# Side-chain swaps in a nanobody against EscU

The target is EscU from *Escherichia coli*.

Target sequence: GSHMASMSKDEVKREAKDTDGNPEIKGERRRLHSEIQSGSLANNIKKSTVIVKAPTHIAICLYYKLGETPLPLVIETGKDAKALQIIKLAELYDIPVIEDIPLARSLYKNIHKGQYITEDFFEPVAQLIRIAIDLDY

Starting nanobody, numbered sequentially along the chain: EVQLVESGGGQVETGGSLRLSCQASGSLFRILAVAWFRQRPGKEREFVATINNKGTSTTYGSSVKGRFTISRDNAKSTVYLQMNSLKPEDTAVYYCYAGTLFSPSWGQGTQVTVSS

Computed backbone of the complex, before any changes:
């Protein structure tokens, strides 16, 4: 089993205090804090099947559940600060994170949050999900 | 394993309506989400709508939202696509899709033609 926990209010406050300076970075962190406080980011990461990443810059969260989705659904995407938070939450919830730089970049470019993958992605994403299932054993 | 047969296509005028059916065979239909895709002339297949196994959750492509409705009748092993306010750009072969990512199943398609 996994040790799933939602981000606490104290963790959110500590994260905010650790950041100082640039107004654009402050703006990005404020938006990220809003998503964390609402629980929408954490809930989406918790239910993710697998996360594919390119180092430090991109994270793509895929959700596939027999009966609920006909195909993998991209339920979160993130770049820079958001990608780092996605990976941190994935570690907290024991969600498999797999590095595949070309796939992460191509998914980020072509599939938006809330969309099912297109046919070009069927085989490589099936391989990711197969790996993620094996890791849960 | 799951075999899918679409029906209900045809020719209709702009603003008209059609109802497509996807009849499934096999015991796995009731546990599967089902989707409709379409292929417009000269284009790749694109997502249209999906419904989960229980019929409690649906999602639509942006170009059809508000005009199309997906539903299912698990006792009859059938998924429907009600298409209203049809436009010439809805002209396509419509396919139903089911199965798993590892064992996908497509129907053979049904032609919908929307005339001006």
């Amino acid at each position: 089993g996994s040790h799933m926990a939602s981000m606490s209010k104290d963790e959110v406050k500590r994260e905010a205090k650790d950041t100082d300076g640039n107004p654009e970075i402050k703006g990005e962190r404020r938006r990220l804090h809003s998503e964390i406080q609402s629980g929408s980011l954490a809930n989406n990461i918790k239910k993710s099947t697998v996360i594919v990443k390119a180092p430090t810059h991109i994270a793509i969260c895929l959700y596939y559940k027999l009966g609920e989705t006909p195909l993998p659904l991209v339920i979160e995407t993130g770049k820079d600060a958001k990608a780092l938070q996605i990976i941190k939450l994935a570690e907290l919830y024991d969600i498999p994170v797999i590095e595949d730089i070309p796939l992460a970049r191509s998914l980020y470019k072509n599939i938006h949050k809330g969309q099912y993958i297109t046919e070009d992605f069927f085989e490589p994403v099936a391989q990711l999900i197969r790996i993620a299932i094996d890791l849960d054993y | 394993e799951v075999q899918l047969v679409e029906s209900g296509g045809g020719q209709v005028e702009t603003g008209g309506s059609l109802r497509l059916s996807c009849q499934a065979s096999g015991s796995l239909f009731r546990i599967l989400a089902v989707a409709w895709f379409r292929q417009r002339p000269g284009k790749e297949r694109e997502f249209v709508a999906t419904i989960n196994n229980k019929g409690t959750s649906t999602t639509y492509g942006s170009s059809v939202k508000g005009r199309f409705t997906i539903s299912r009748d698990n006792a009859k092993s059938t998924v429907y696509l009600q298409m209203n306010s049809l436009k010439p750009e809805d002209t396509a072969v419509y396919y139903c899709y089911a199965g798993t990512l590892f064992s996908p199943s497509w129907g053979q398609g049904t032609q919908v033609t929307v005339s001006s």

All structures and binding effects here are model predictions, and none has been measured.

## Isoleucine in place of Tyr97, aspartate in place of Thr100

When isoleucine replaces Tyr97 and aspartate replaces Thr100 in the nanobody's CDR3, predicted binding improves. Tyr97 lay against the target's Pro70 and Leu71. Ile97 keeps Leu71 and trades Pro70 for Phe122, plausible partners for a nonpolar side chain. Position 100 only grazes the target either way. The binder's Ala33 also gains target Glu68, its Pro104 reaches Phe122, and its Gly99 backbone hydrogen-bonds to Tyr64. Neither swap can be credited alone, and both enter the working design.

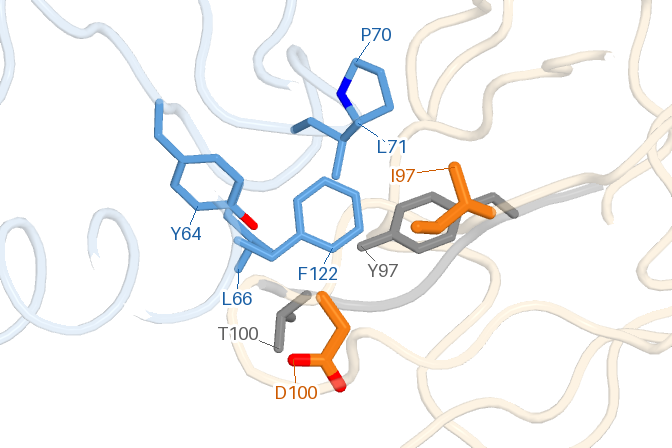
Ile97 and Asp100 near target Tyr64, Leu71 and Phe122, with old side chains gray, new ones orange and target residues blue. The close-ups each come from a single predicted structure, whose polar contacts are dashed; the text counts only contacts that most of the models share.

## Methionine in place of Leu101

Methionine in place of CDR3's Leu101 gives a binder predicted to be about as tight as the working design. Both residues touch the target's Tyr64, Pro72, Ala126 and Ile129 and make a backbone hydrogen bond to Tyr64. Binder Phe102 adds a contact with target Ile129. One medium-sized hydrophobic side chain seems to serve as well as the other, and leucine stays.

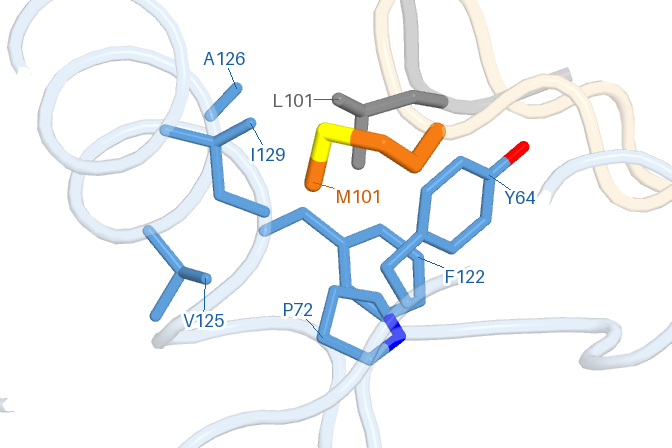
Methionine in place of Leu101 near target Tyr64, Pro72, Ala126 and Ile129, with the old binder laid onto the new pose.

## Valine in place of Thr50

Introduced into CDR2, valine in place of Thr50 produces no net change in predicted binding. The two side chains have nearly the same shape, and both rest on the target's Pro70. The threonine hydroxyl therefore appears to matter little. Thr50 is retained.

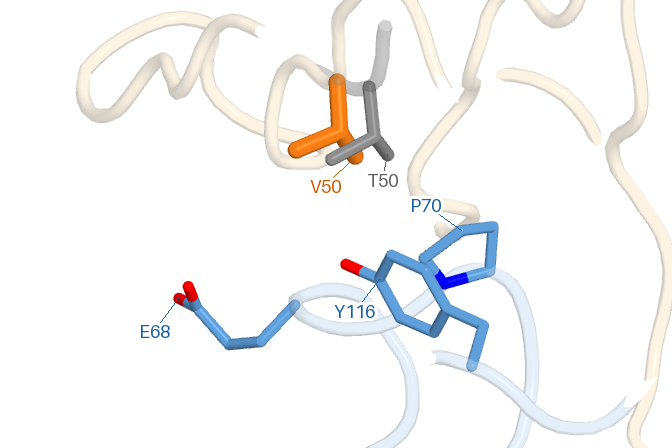
Valine in place of Thr50, with target Glu68, Pro70 and Tyr116.

## Phenylalanine in place of Ile31, leucine in place of Asp100

When phenylalanine replaces Ile31 in CDR1 and leucine replaces Asp100 in CDR3, predicted binding weakens. Position 31 still only brushes the target's Leu66 and Gly67. Unlike aspartate, Leu100 settles against target Tyr64, Pro72, Phe122 and Ala126. However, hydrogen bonds disappear between binder Asn52 and target Glu68, and between the backbones of binder Gly99 and Leu101 and target Tyr64. The new packing may not repay those losses, though either swap could be responsible. Neither is kept.

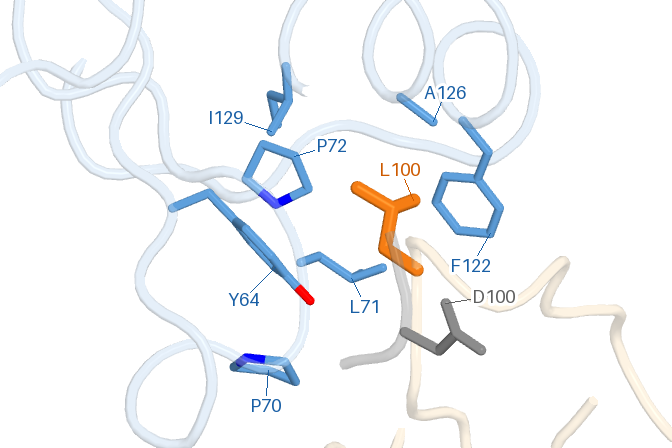
Leucine in place of Asp100 near target Tyr64, Pro72, Phe122 and Ala126, with the old binder laid onto the new pose.

## Tryptophan in place of Pro104

With tryptophan in place of Pro104 in CDR3, the variant is predicted to bind more tightly than the working design. Proline touched only the target's Phe122. The indole ring spreads across Tyr64, Leu71, Pro72, Phe122 and Ala126 and hydrogen-bonds to the Pro70 backbone, apparently filling a hydrophobic patch between a target loop and helix.

The binder's Gly99 and Leu101 lose their backbone bonds to Tyr64. Leu101 also leaves target Pro72, gaining packing and a backbone hydrogen bond with Arg130. Trp104 is carried forward.

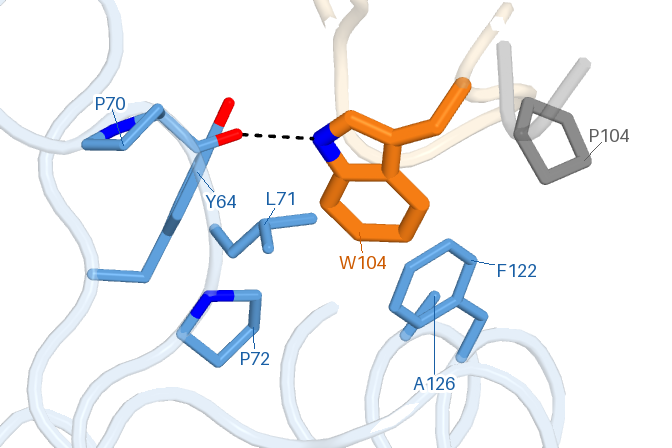
Tryptophan in place of Pro104 among target Tyr64, Pro70, Leu71, Pro72, Phe122 and Ala126.

## Valine in place of Ile97, glycine in place of Asp100

Together, valine in place of Ile97 and glycine in place of Asp100 produce a loss in predicted binding. The shorter Val97 keeps the target's Leu71 but no longer reaches Phe122. The binder's backbone hydrogen-bonds to target Tyr64 at Gly99 and Gly100, and its Phe102 gains Ile129 and Ile133, but its Leu101 comes away from Tyr64, Ala126 and Ile129. Reduced reach, a more flexible CDR3 or both could explain the result. The pair is dropped.

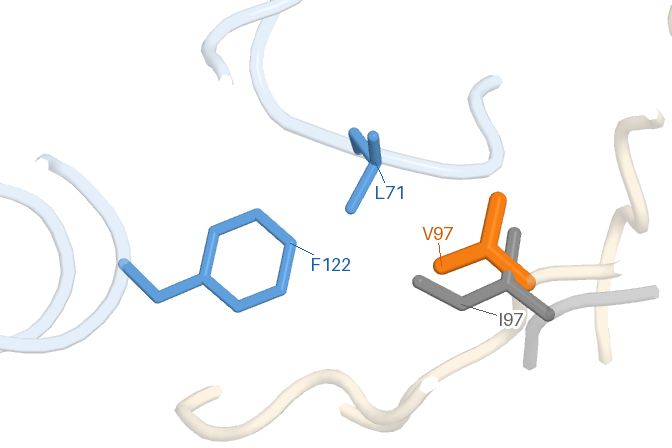
Valine in place of Ile97 beside target Leu71 and Phe122.

## Tyrosine in place of Leu101

When tyrosine takes the place of Leu101, predicted binding is essentially unchanged. The ring keeps the target's Tyr64, Ile129 and Arg130 and exchanges Ala126 for Ile133, farther along the helix. The backbone bond to Arg130 persists, and binder Gly99 regains its bond to Tyr64. This CDR3 position seems to have room for different shapes without rewarding extra size. Leucine remains.

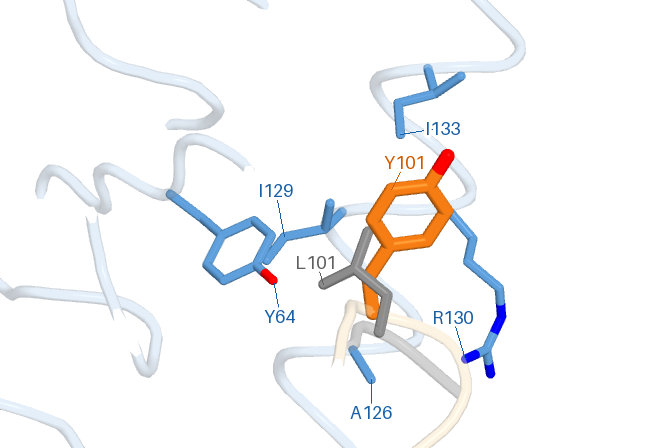
Tyrosine in place of Leu101, with target Tyr64, Ala126, Ile129, Arg130 and Ile133.

## Aspartate in place of Leu32

Aspartate in place of CDR1's Leu32 gives a looser binder than the working design, according to the prediction. Both residues barely reach the target's Leu66 and Gly67, so the contacts do not explain the loss. A negative charge may be unwelcome near a target loop that carries Glu68, or it may unsettle CDR1 itself. The swap is discarded.

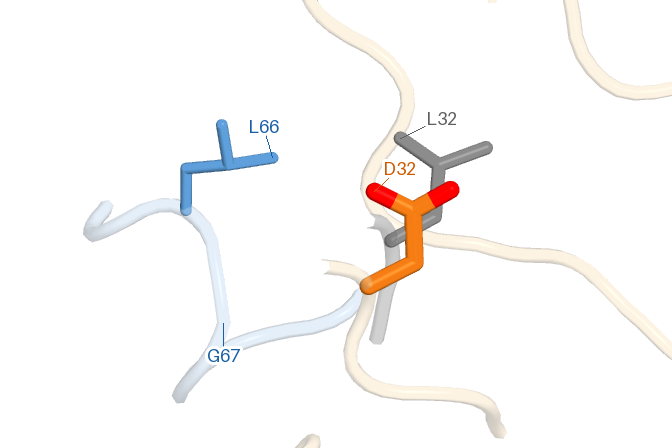
Aspartate in place of Leu32 near target Leu66 and Gly67.

## Leucine in place of Ala33

Introduced into CDR1, leucine in place of Ala33 produces a large loss in predicted binding. Alanine nestles against the target loop at Gly67, Glu68, Thr69 and Pro70. With leucine, the model finds no reliable arrangement of the complex, so no new contacts can be described. The larger side chain probably does not fit. Alanine stays.

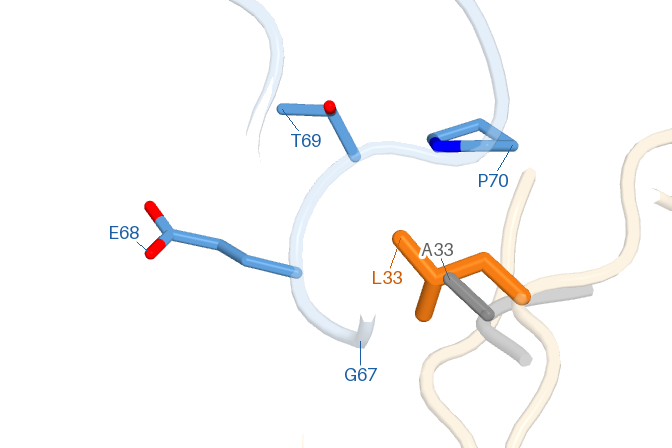
Leucine in place of Ala33, with target Gly67, Glu68, Thr69 and Pro70.

## Glycine in place of Ser57, alanine in place of Gly99

When glycine replaces Ser57 in CDR2 and alanine replaces Gly99 in CDR3, predicted binding weakens. Position 57 loses its faint contact with the target's Glu68. Gly99 only skimmed target Tyr64 and Leu66, whereas Ala99 touches Leu71 and makes backbone hydrogen bonds with Tyr64 and Pro70. Binder Trp106 gains a hydrogen bond to target Glu119, while binder Leu101 stops packing on Arg130. These mostly added contacts do not account for the loss, and the swaps cannot be separated. Both are set aside.

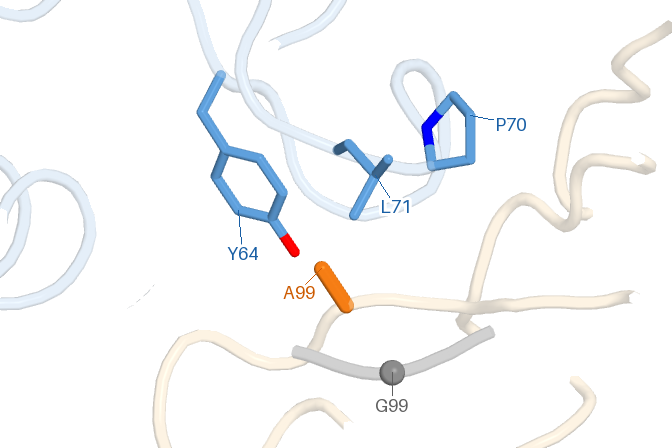
Alanine in place of Gly99 near target Tyr64, Pro70 and Leu71.

## Glycine in place of Ala33

With glycine in place of Ala33, the variant is predicted to bind far more loosely than the working design. Without the methyl group, close packing on the target loop dwindles to light contact with Gly67 and Pro70. Binder Leu101 loses its packing on target Ala126 and Arg130, and the framework's Glu44 comes near the like-charged target Asp120. The methyl seems to help seat the whole nanobody, and Ala33 is retained.

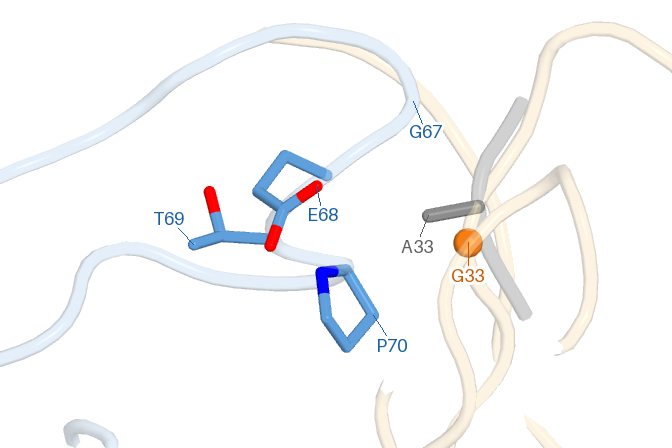
Glycine in place of Ala33 beside the target loop from Gly67 to Pro70.

## Valine in place of Ala33, phenylalanine in place of Leu101

Together, valine in place of Ala33 and phenylalanine in place of Leu101 produce a large drop in predicted binding. Val33 touches the same target residues as alanine, but the pose shifts. Phe101 leaves target Ile129 and Arg130 for Leu71, Pro72, Ile117 and Phe122, keeping Tyr64 and Ala126, and its backbone bond moves from Arg130 to Tyr64. The binder's Ile97 loses Phe122 and its Trp104 loses Pro72, despite some new packing by Asp100 and Phe102. This variant cannot show which swap is responsible, and neither is kept.

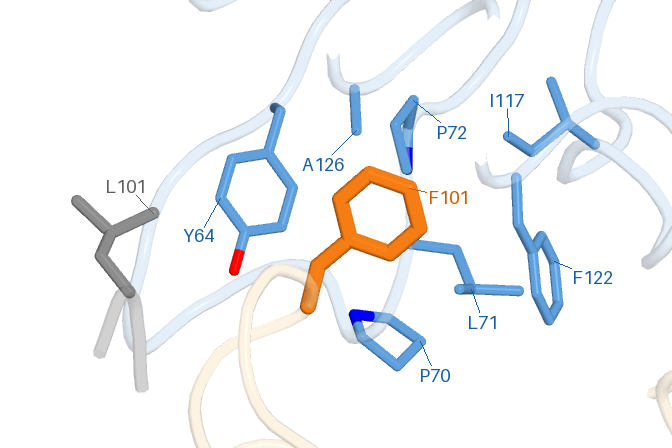
Phenylalanine in place of Leu101 near target Tyr64, Leu71, Pro72 and Phe122, with the old binder laid onto the new pose.

## Phenylalanine in place of Ile97

When phenylalanine replaces Ile97 in CDR3, predicted binding stays about the same. The ring meets the target's Leu71 and Phe122 just as isoleucine does, although binder Trp104 loses touch with target Pro72. Reaching both nonpolar partners may matter more than whether the side chain is branched or aromatic. Isoleucine remains.

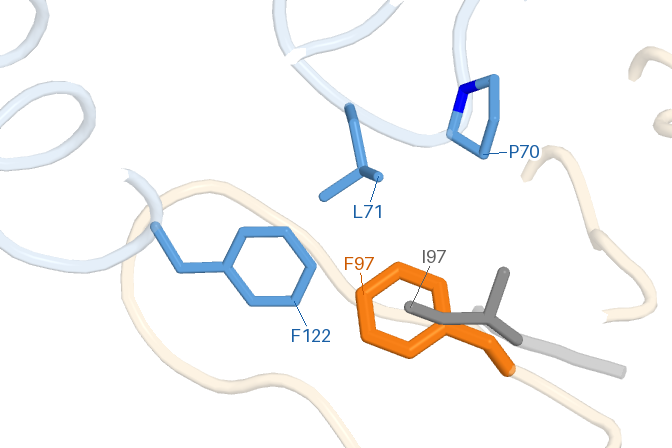
Phenylalanine in place of Ile97, with target Pro70, Leu71 and Phe122.

## Methionine in place of Ala33

Methionine in place of Ala33 gives a binder predicted to be far looser than the working design. It still covers the target loop from Gly67 to Pro70, but CDR2 lets go. Binder Asn52 stops packing on target Glu68, and binder Asn53 loses both its packing and its backbone hydrogen bond with Gly67. Even a flexible side chain appears to prop the surfaces apart if it is too long. The swap is dropped.

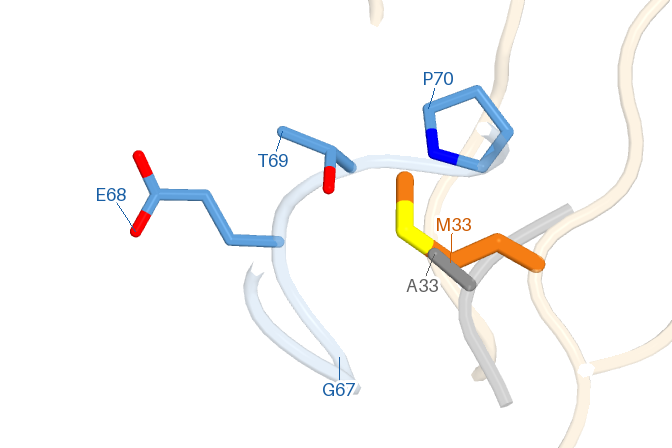
Methionine in place of Ala33 against target Gly67, Glu68, Thr69 and Pro70.

## Threonine in place of Leu32

Introduced into CDR1, threonine in place of Leu32 produces a gain in predicted binding. Like leucine, it hardly touches the target's Leu66 and Gly67. The difference appears next door, where binder Ile31 forms a backbone-to-backbone hydrogen bond with Gly67. The effect is probably indirect, with threonine favoring a CDR1 shape that aspartate, though also small and polar, did not. Thr32 joins the working design.

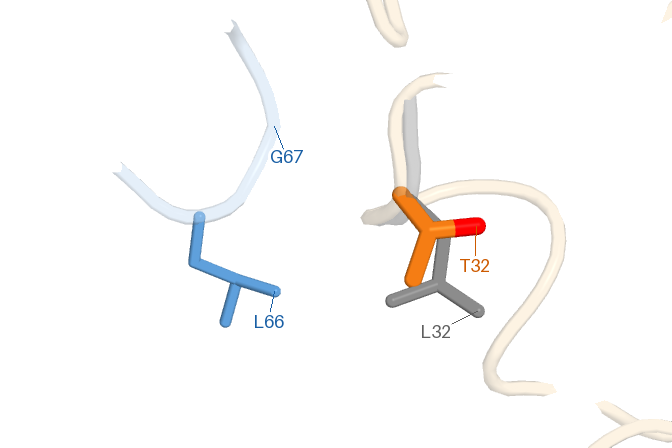
Threonine in place of Leu32 near target Leu66 and Gly67.

## Methionine in place of Trp104

When methionine replaces Trp104 in CDR3, predicted binding weakens. It keeps the target's Leu71, Pro72 and Phe122 but gives up Tyr64, Ala126 and the hydrogen bond to Pro70. Binder Asn52 also loses its bond to target Glu68. Gains elsewhere, including a salt bridge from the framework's Arg45 to target Glu119, do not compensate. A slender chain seems a poor substitute for the broad indole, and tryptophan stays.

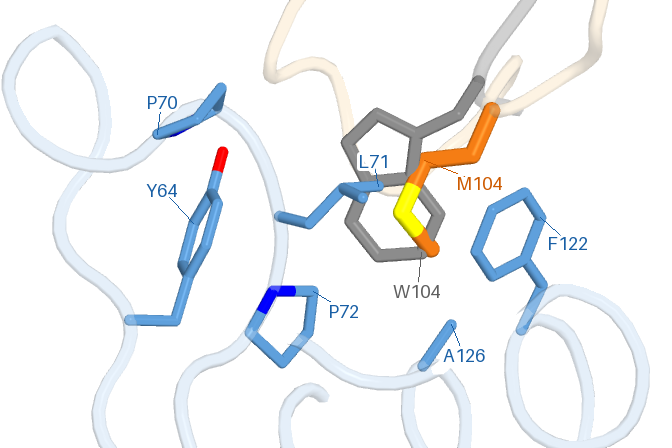
Methionine in place of Trp104 among target Tyr64, Pro70, Leu71, Pro72, Phe122 and Ala126.

## Valine in place of Ala33

With valine in place of Ala33 as the only swap, the variant is predicted to bind far more loosely than the working design. Valine adds the target's Gly67 to alanine's current partners, Glu68, Thr69 and Pro70, and binder Trp104 gains a hydrogen bond to Tyr64. However, binder Ile31 loses its backbone bond to Gly67, and Leu101 loses its Ala126 contact and its bond to Arg130. Even this modest added bulk appears to unseat the interface, so valine may also explain the earlier loss alongside Phe101. Alanine is retained.

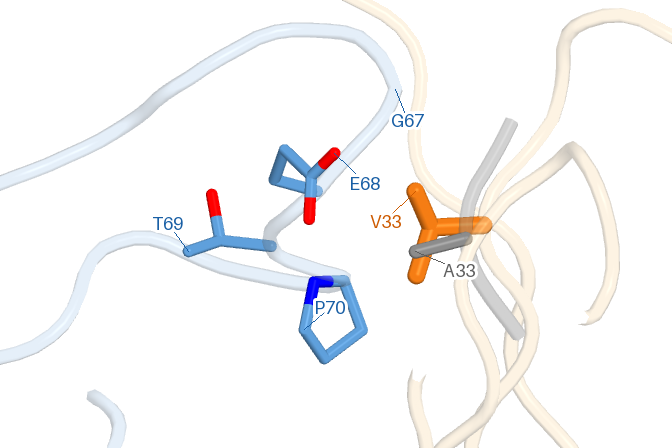
Valine in place of Ala33 against the target loop from Gly67 to Pro70.

## Phenylalanine in place of Trp104

In CDR3, phenylalanine in place of Trp104 produces a loss in predicted binding. The smaller ring still meets the target's Tyr64, Leu71, Pro72 and Phe122, but it misses Ala126 and has no NH to donate to the Pro70 backbone. Methionine lacked those same interactions, suggesting that tryptophan's reach, its hydrogen bond or both set it apart. Trp104 stays.

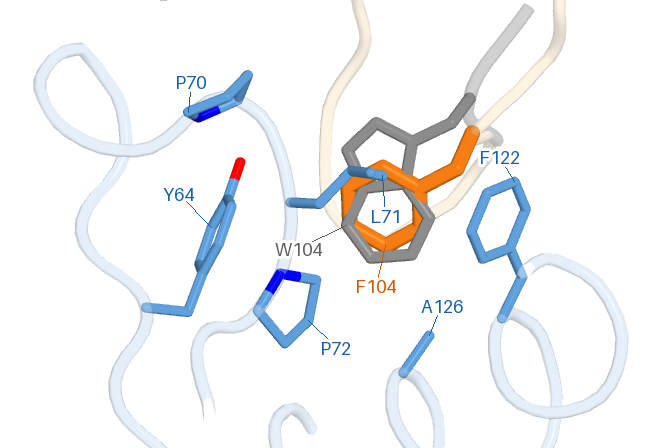
Phenylalanine in place of Trp104, with target Tyr64, Pro70, Leu71, Pro72, Phe122 and Ala126.

## The resulting design

The best design overall carries threonine in place of Leu32, isoleucine in place of Tyr97, aspartate in place of Thr100 and tryptophan in place of Pro104. It is predicted to bind far better than the starting nanobody, with a confidently modelled interface.

Final sequence: EVQLVESGGGQVETGGSLRLSCQASGSLFRITAVAWFRQRPGKEREFVATINNKGTSTTYGSSVKGRFTISRDNAKSTVYLQMNSLKPEDTAVYYCIAGDLFSWSWGQGTQVTVSS

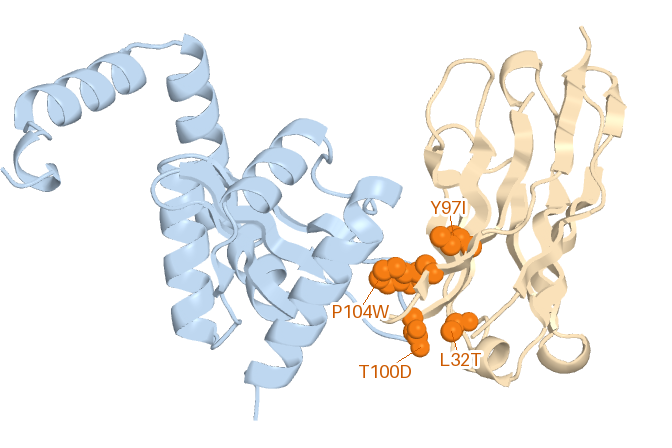
The whole final complex, with the target pale blue, the binder pale orange and the side chains that differ from the start as orange spheres.

## What EscU wants from a binder

The predictions favor a close fit against the target loop from Gly67 to Pro70. Binder position 33 needs alanine, since both smaller and larger replacements fare far worse. Around it, the Ile31 and Asn53 backbones hydrogen-bond to target Gly67, and Asn52 bonds to Glu68. Threonine is favored at binder position 32, and threonine or valine serves at 50.

On the hydrophobic patch formed by the target's Tyr64, Leu71, Pro72, Phe122 and Ala126, the predictions favor tryptophan at binder position 104, combining broad packing with a hydrogen bond to Pro70. Position 97 takes isoleucine or phenylalanine, each reaching Leu71 and Phe122. Position 101 accepts leucine, methionine or tyrosine against the helix bearing Ile129. Asp100 is carried along, but its own contribution is never isolated.

The predictions argue against resizing Ala33, placing aspartate at 32 or shrinking Trp104. They also caution against adding local contacts that cost hydrogen bonds or packing elsewhere in the interface.